# Substitutions in a minibinder against a bacterial multidrug transporter

Target, a bacterial multidrug transporter: MISERDWKLFRKRLPEWQERHMQALLDEYVAIIAGDGNPSTKFWKLEGRLKKDVRHVGVQAEMSRSRMDLNLLCLLREKAITTSDLDGFSDELKTYLADLQK

Starting binder: MTKEQKKKVQDLLTNIREGVISKNGFPQEAKDVLAQVESAVAKGKSSDEITELVYYLYEAAQGSEKKAVDLMTKYLIEILKTVNAN

In silico complex, binder last:
């Protein structure tokens, strides 16, 4: 299923995507901290977000060929990437991922 | 899902439970989420709801032994294909 070309591209892109995603998460955390509401409400909202977000593929996924498919699906679902980020990957892979997202 | 698709998903979930989860040290959260997926399928919940729980199961299982998670991934992909088939 996974071509050598797609795997090589994924290995190149994943670190960039993870840095971008973690920056986006940090921006959201700043918004929580600076937002309206009681300090206690903001504190526990931030804690809840961090606890959930550390499990994101866009935060901690290992570079794994066997999990590349599911990792790409997770990245799309987390909005760490969009379909435009898949430019350069094979049409076969893009179709495969689209079918799994129906 | 059709009755055939539901049966296939239930068989795949049994493979995960009996062939992966029971034989490996997975976090309790992953075991709890597996039960939620099984329940959602049995109750005929929507494909969207089942898909959400499949992703949650994958996320909850991260950190477990690599070979076990790799095997689970193969079953999870088949579940997603089945749940999202036309």
């Amino acid at each position: 299923m996974i071509s050598e070309r797609d795997w090589k591209l994924f290995r190149k892109r994943l670190p960039e995507w993870q840095e971008r995603h973690m920056q986006a998460l940090l921006d959201e955390y700043v918004a929580i901290i600076a937002g309206d509401g009681n300090p206690s409400t903001k504190f526990w909202k931030l804690e809840g977000r961090l606890k959930k977000d550390v499990r994101h593929v866009g935060v901690q996924a290992e570079m794994s060929r066997s999990r590349m498919d599911l990792n790409l699906l997770c990245l799309l679902r987390e909005k760490a990437i969009t379909t435009s980020d898949l430019d350069g990957f094979s049409d076969e892979l893009k179709t495969y991922l689209a079918d799994l997202q129906k | 899902m059709t009755k055939e698709q539901k049966k296939k998903v239930q068989d795949l979930l049994t493979n995960i439970r009996e062939g992966v989860i029971s034989k490996n040290g997975f976090p309790q959260e992953a075991k709890d989420v597996l039960a939620q997926v099984e329940s959602a399928v049995a109750k005929g919940k929507s494909s969207d709801e089942i898909t959400e729980l499949v992703y949650y199961l994958y996320e909850a299982a991260q950190g477990s032994e690599k070979k076990a998670v790799d095997l689970m991934t193969k079953y999870l992909i088949e579940i997603l294909k089945t749940v999202n088939a036309n």

All structures and binding effects described here are computed predictions, not measurements.

## E52F and D70S

Problem: The starting binder is the first parent, or best design so far. Its Glu52 (helix 3) forms a salt bridge with target Arg77, and its Asp70 (helix 4) bonds with target Ser66 and Arg67. If E52F and D70S were made, would binding suffer?

Solution: Yes, predicted binding suffers greatly, and the parent stays. No reliable complex emerges, perhaps because two target arginines lose acidic partners at once.

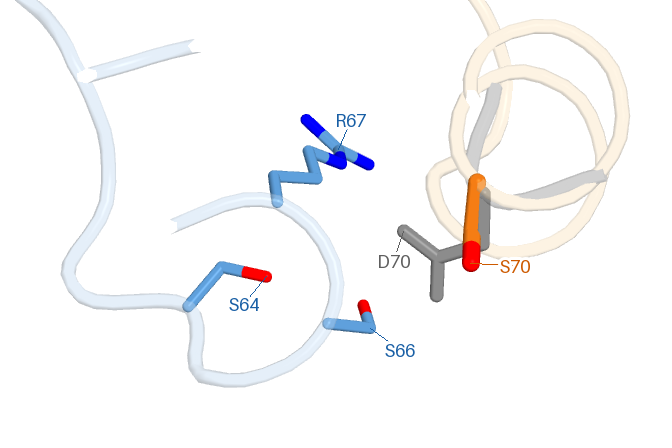
D70S laid onto the parent's pose, with the old side chain gray, the new one orange, and target Ser64, Ser66 and Arg67 blue. Throughout, dashed lines are the polar contacts of just the one model drawn; a bond that most other predictions lack is treated as absent in the text.

## Q62K

Problem: Binder Gln62, in helix 3, only grazes target Arg55. How does Q62K fare against the parent?

Solution: It fares far better in prediction and becomes the parent. Lys62 hydrogen-bonds to the backbones of target Arg55 and Gln60 and rests against Val57, while its own backbone bonds to Arg67. Its long, positively charged side chain probably suits the backbone carbonyls around this target loop.

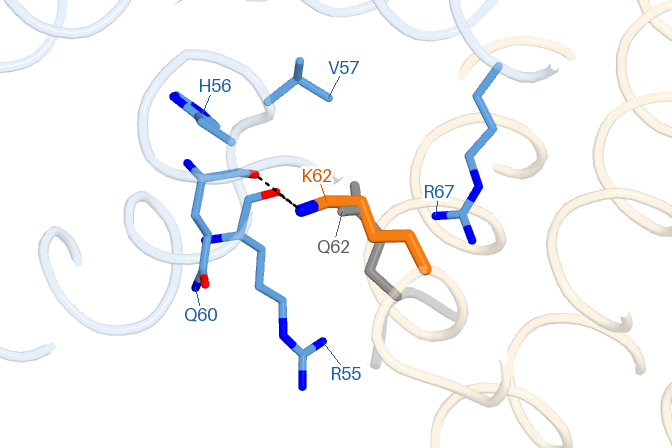
Q62K with target Arg55, His56, Val57, Gln60 and Arg67.

## L76E

Problem: Binder Leu76, in helix 4, lies against target Leu70. Would skipping L76E mean missing a better binder?

Solution: No, drop it; predicted binding declines steeply. The design finds no dependable placement, plausibly because burying a carboxylate against leucine costs it water and offers no polar partner.

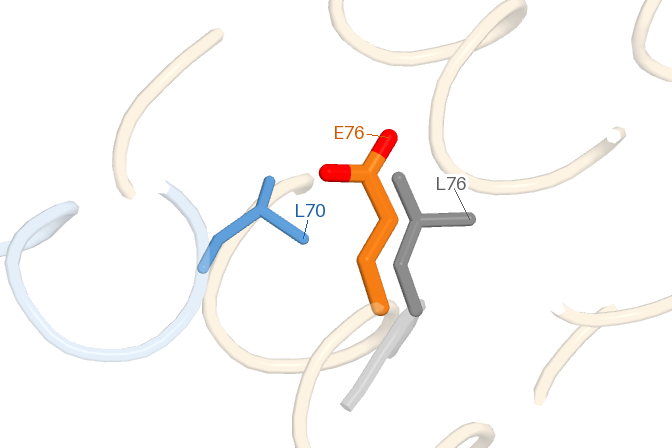
L76E with target Leu70.

## Y58G and K62L

Problem: In binder helix 3, Tyr58 touches target Arg67, Leu70 and Cys74 and hydrogen-bonds to Asn71, while Lys62 holds the target loop. With Y58G and K62L, is binding tightened or loosened?

Solution: Greatly loosened, according to the prediction, which yields no convincing complex. Glycine removes a broad packing surface and leucine's side chain cannot donate hydrogen bonds, so either could be responsible.

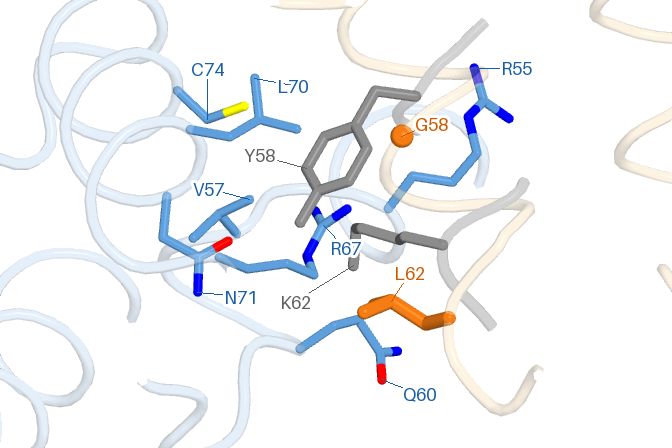
Y58G and K62L with target Arg55, Gln60, Arg67, Leu70, Asn71 and Cys74.

## K62V and I77F

Problem: Binder Lys62 bonds to the target backbone, and binder Ile77 (helix 4) contacts target Asp69 and Leu70. Would binding suffer with K62V and I77F?

Solution: Yes, modelled binding suffers badly, and the bound arrangement is uncertain. Valine cannot replace lysine's side-chain bonds, and phenylalanine may crowd the surface that isoleucine fits.

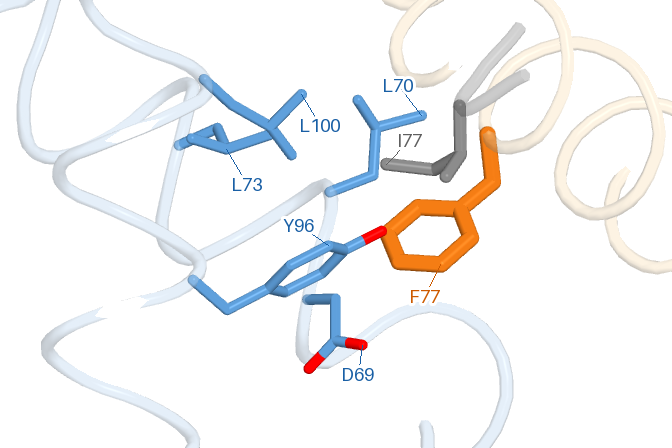
I77F with target Asp69, Leu70, Leu73, Tyr96 and Leu100.

## E59H and K81M

Problem: Binder Glu59 (helix 3) touches target Arg55 and pairs with Arg77, but sits near the like-charged Glu78. Binder Lys81 (helix 4) lies against target Tyr96 and Leu100. How does the design with E59H and K81M fare?

Solution: It is predicted to fare far worse. His59 bonds to the backbone of target Arg55 and touches Cys74, but makes no salt bridge, and Met81 keeps only target Leu100. Binder Lys62 also loses part of its loop hold, and binder Leu76 leaves target Leu70. These losses may outweigh any relief from repulsion.

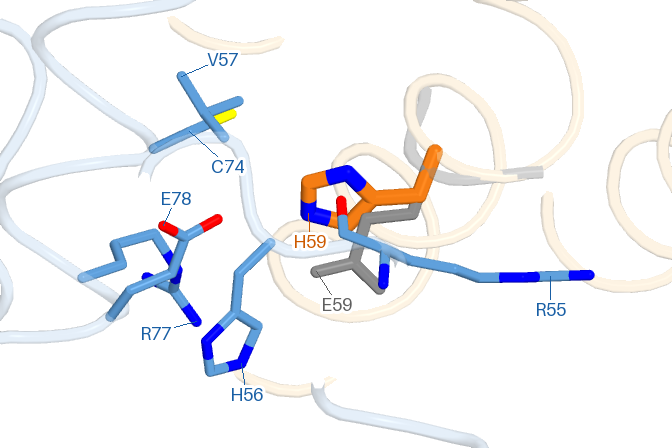
E59H with target Arg55, Cys74, Arg77 and Glu78.

## E59D and K66R

Problem: Binder Glu59 pairs with target Arg77, while binder Lys66 (helix 4) merely brushes target Glu62, Ser64 and Arg67. Would discarding E59D with K66R mean losing a better binder?

Solution: No, predicted binding declines. Arg66 makes a backbone hydrogen bond to target Arg67, but binder Lys62 loses target Val57 and Gln60. The shorter Asp59 gives up the salt bridge yet stays near target Glu78, probably a poor trade.

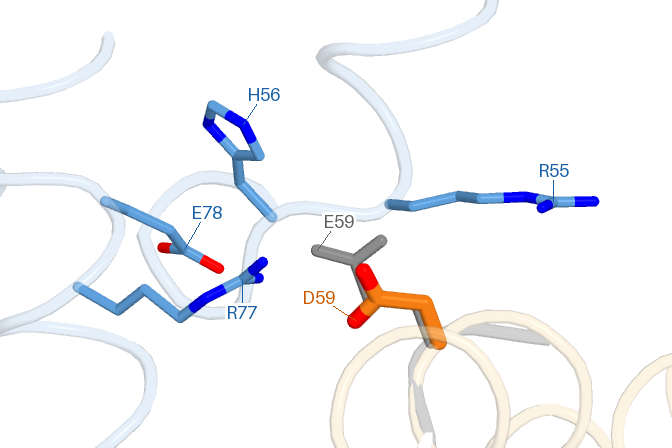
E59D with target Arg55, His56, Arg77 and Glu78.

## E52M and Y56F

Problem: Binder Glu52 pairs with target Arg77, which binder Tyr56, one helical turn away, scarcely reaches. Do E52M and Y56F tighten or loosen binding?

Solution: They loosen it sharply in the model. Met52 makes no lasting contact, and Phe56 remains as peripheral as tyrosine. The lost salt bridge is the likelier cause, though the substitutions are not separated.

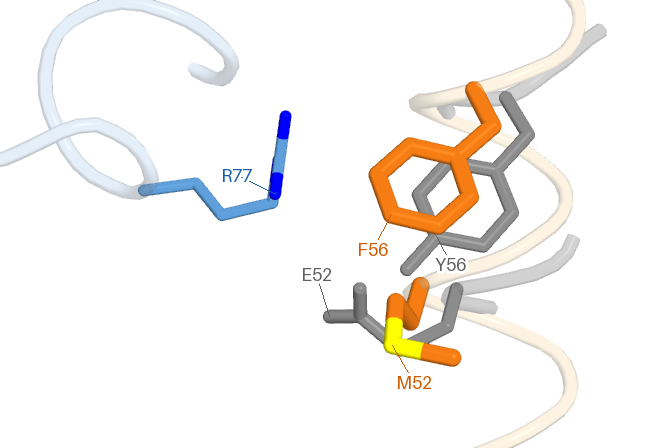
E52M and Y56F with target Arg77.

## Y55E and K81R

Problem: Binder Tyr55 (helix 3) covers target Leu70, Leu73, Cys74 and Arg77, and binder Lys81 meets target Tyr96 and Leu100. If Y55E and K81R were made, would binding suffer?

Solution: Yes, it is expected to suffer severely, and no trustworthy complex forms. Glutamate probably suits this largely nonpolar patch poorly, although the bulkier Arg81 could contribute.

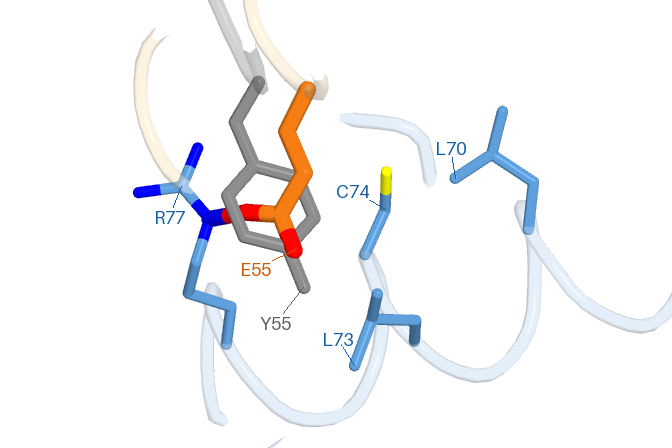
Y55E with target Leu70, Leu73, Cys74 and Arg77.

## D70Y

Problem: Binder Asp70 hydrogen-bonds to target Ser66 and forms a salt bridge with Arg67. How does D70Y compare with the parent?

Solution: It fares far worse in prediction. Tyr70 lies against target Arg67, Asp69 and Leu70, hydrogen-bonding to Asp69. Binder Lys74 gains bonds to target Asp69 and Tyr96, and binder Tyr56 reaches target Arg55. However, aspartate's bonds vanish, as does binder Lys62's hold on the loop. The new contacts apparently cannot replace these anchors.

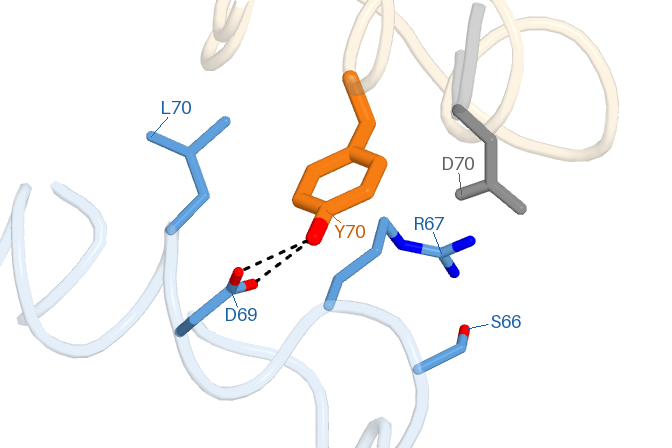
D70Y, with the parent laid onto the new pose, beside target Ser66, Arg67, Asp69 and Leu70.

## E59D and I77T

Problem: Binder Glu59 contacts target Arg55 and Arg77, and binder Ile77 rests on target Asp69 and Leu70. Would passing over E59D with I77T mean missing a better binder?

Solution: No, computed binding falls a long way, with no reliable placement. Shortening the acid may again cost its salt bridge, while the smaller, polar threonine probably covers target Leu70 less well.

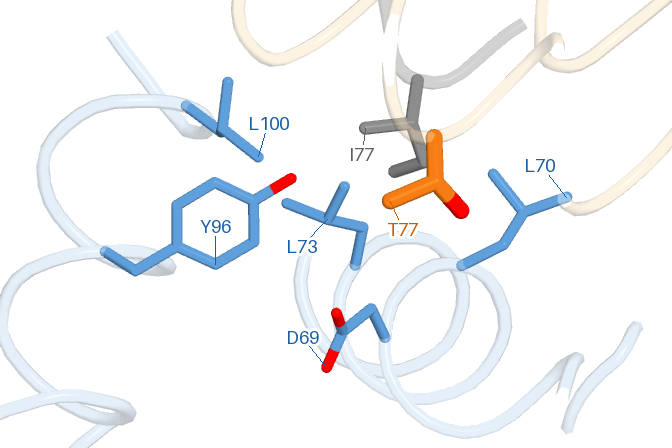
I77T with target Asp69, Leu70, Leu73, Tyr96 and Leu100.

## Y55L and K66S

Problem: Binder Tyr55 spans target Leu70, Leu73, Cys74 and Arg77, while binder Lys66 hardly engages the target. With Y55L and K66S, is binding tightened or loosened?

Solution: Tightened, the prediction suggests, and this design becomes the parent. Leu55 keeps target Leu73, Cys74 and Arg77, and binder Ser66 bonds to target Arg67 through both backbone and side chain. Binder Tyr58, Glu59 and Asn84 gain packing against target Asn71, Cys74 and Leu100, respectively. Smaller side chains may let the helices settle closer, but neither substitution can take sole credit.

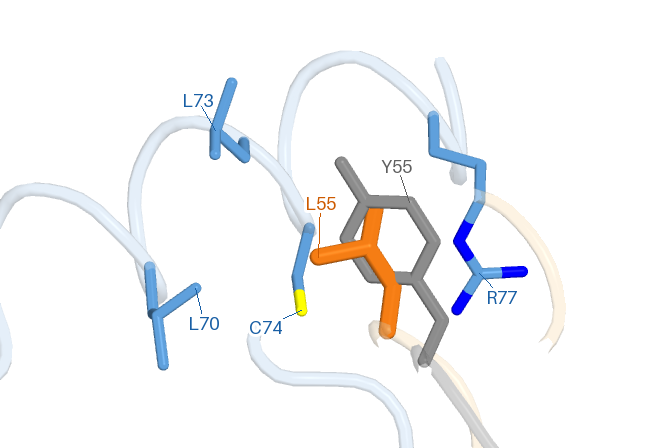
Y55L with target Leu70, Leu73, Cys74 and Arg77.

## D70Q and L80F

Problem: Binder Asp70 bonds with target Ser66 and Arg67, and binder Leu80 (helix 4) skims target Leu70, Leu73 and Leu100. Would binding suffer with D70Q and L80F?

Solution: Yes, predicted binding suffers greatly, and no clear complex emerges. Neutral glutamine cannot form the salt bridge, and phenylalanine may be too large for its space.

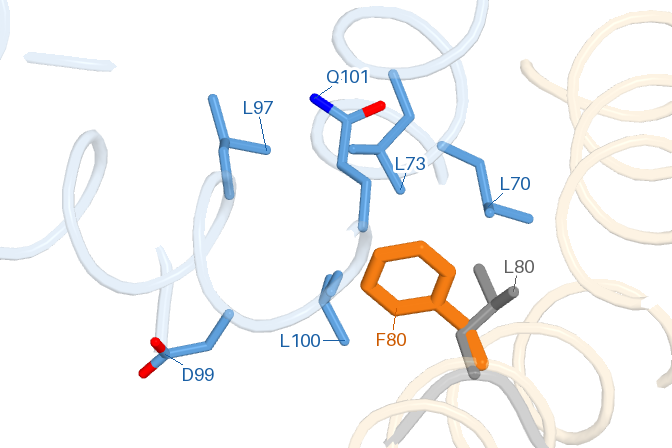
L80F laid onto the parent's pose, with target Leu70, Leu73, Leu97 and Leu100.

## L55I and K62S

Problem: Binder Leu55 sits against target Leu73, Cys74 and Arg77, and binder Lys62 grips the target loop. How do L55I and K62S fare together?

Solution: They fare far worse in the model. Ile55 keeps the same partners, but Ser62 has no stable contact. Binder Glu59 loses target Cys74 and its salt bridge to Arg77, though binder Asp48 and Thr51 now reach that arginine. Losing the loop anchor seems the main cost, but isoleucine's branching may also matter.

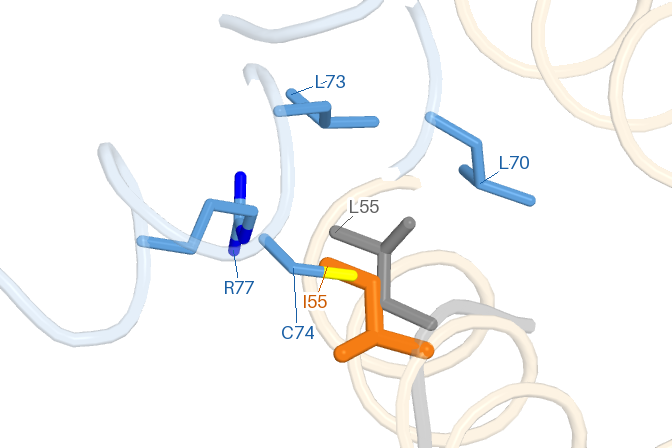
L55I with target Leu70, Leu73, Cys74 and Arg77.

## K62R and T73S

Problem: Binder Lys62 bonds to the backbones of target Arg55 and Gln60, and binder Thr73 (helix 4) touches target Arg67 and Leu70. Would dropping K62R with T73S mean missing a better binder?

Solution: No, it is predicted to bind about the same, so the parent stays. Arg62 keeps both bonds and adds one to the backbone of target His56. Ser73 makes little contact, binder Leu76 loses target Leu70, and binder Asp48 replaces Glu59 in pairing with target Arg77. Arginine appears to be a workable substitute, although gains and losses may be cancelling.

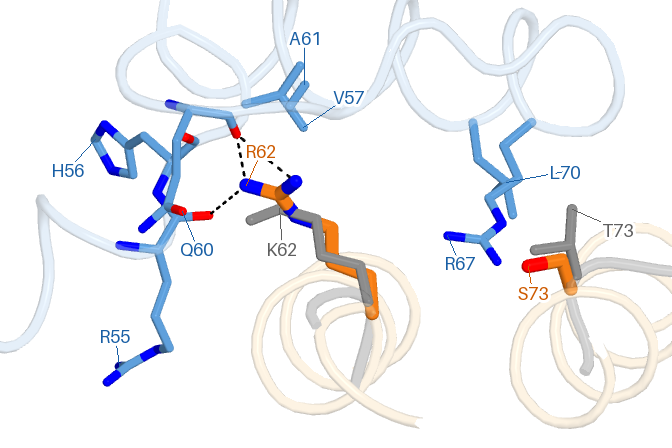
K62R and T73S with target Arg55, His56, Val57, Gln60, Arg67 and Leu70.

## A60Y and S66E

Problem: Binder Ala60 (helix 3) just brushes target Arg55, and binder Ser66 hydrogen-bonds to target Arg67. Do A60Y and S66E tighten or loosen binding?

Solution: They loosen it, by the look of the prediction. Glu66 keeps only the backbone bond and forms no salt bridge. Tyr60 leans on target Arg55, while binder Glu29 (helix 2) loses its salt bridge there and binder Glu59 loses packing against target Arg55 and Cys74. The ring may displace better partners.

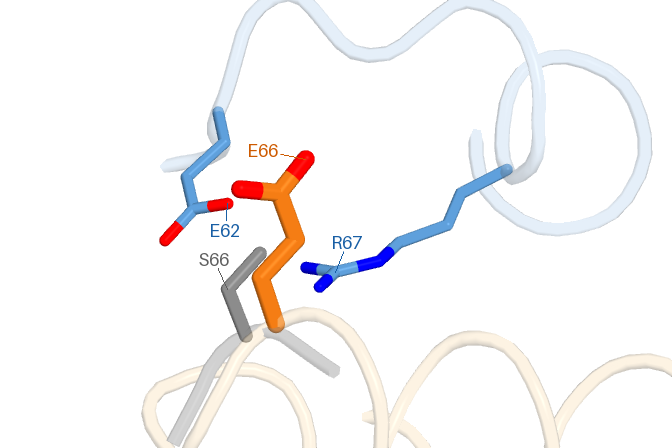
S66E with target Glu62 and Arg67.

## E52F and T73M

Problem: Binder Glu52 lies along target Arg77 and pairs with its charge, while binder Thr73 meets target Arg67 and Leu70. If E52F and T73M were made, would binding suffer?

Solution: Yes, predicted binding suffers. Phe52 scarcely reaches the arginine. Met73 adds contact with target Ser66, and binder Lys62 with target Ala61, but binder Asp70 loses its hydrogen bond and binder Leu76 its packing. The missing charge and crowding by methionine are both plausible causes.

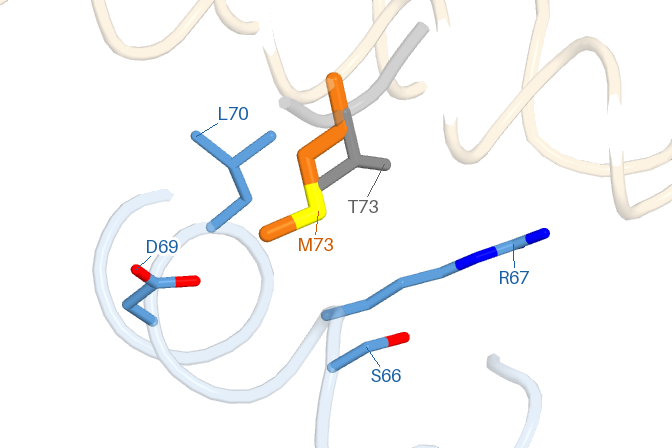
T73M with target Ser66, Arg67, Asp69 and Leu70.

## D48S and Y56D

Problem: In binder helix 3, Asp48 has no lasting target contact and Tyr56 only grazes target Arg77. How does the design with D48S and Y56D fare?

Solution: It fares better in prediction and becomes the parent. Asp56 forms a salt bridge with target Arg77, binder Glu52 adds a backbone hydrogen bond to the same residue, and Ser48 stays unengaged. The new charge pair is the likely benefit, though Y56D is not tested alone.

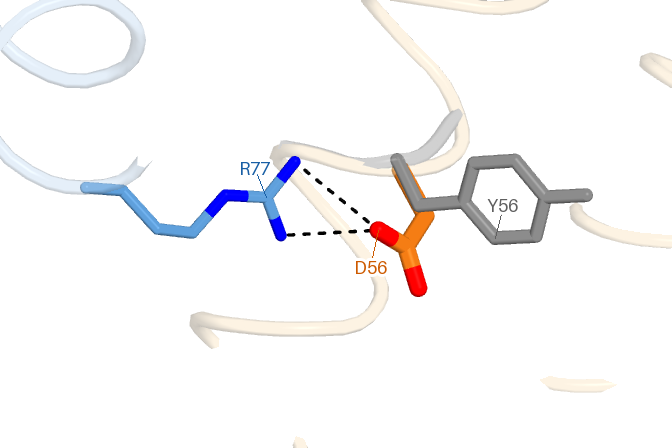
Y56D with target Arg77.

## The design with D48S, Y55L, Y56D, Q62K and K66S

This last parent is the best of the series, with a confidently modelled interface and far better predicted binding than the starting binder.

Final binder: MTKEQKKKVQDLLTNIREGVISKNGFPQEAKDVLAQVESAVAKGKSSSEITELVLDLYEAAKGSESKAVDLMTKYLIEILKTVNAN

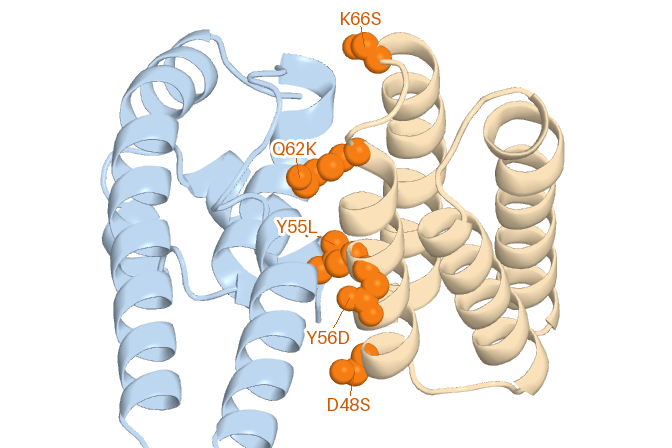
The whole final complex, with the target pale blue, the binder pale orange and side chains that differ from the start as orange spheres.

## What this target wants from a binder

The predictions favor a nonpolar center flanked by polar anchors. Binder Leu55, Tyr58, Thr73, Leu76 and Ile77 cover the target helix around Leu70, Leu73 and Cys74. These positions call for uncharged side chains that pack well, and leucine is large enough at 55. Farther out, binder Lys81 and Asn84 meet target Leu100 and its neighbors.

Among the anchors, single substitutions give the clearest evidence for two. Binder position 62 favors a long, positive hydrogen-bond donor, lysine or possibly arginine, that reaches the backbone of target Arg55 and Gln60. Binder position 70 favors aspartate facing target Ser66 and Arg67. Paired substitutions also support serine at binder position 66, and binder Glu52, Asp56 and Glu59 around target Arg77.

The predictions disfavor acids in the nonpolar center, short or nonpolar side chains at binder position 62, and loss of the charge at 52 or 70. Glu59 seems best left at full length despite its acidic neighbor on the target. Added bulk deserves caution, since designs with Tyr60, Tyr70 or Met73 gain contacts but lose established polar bonds and are predicted to bind less well.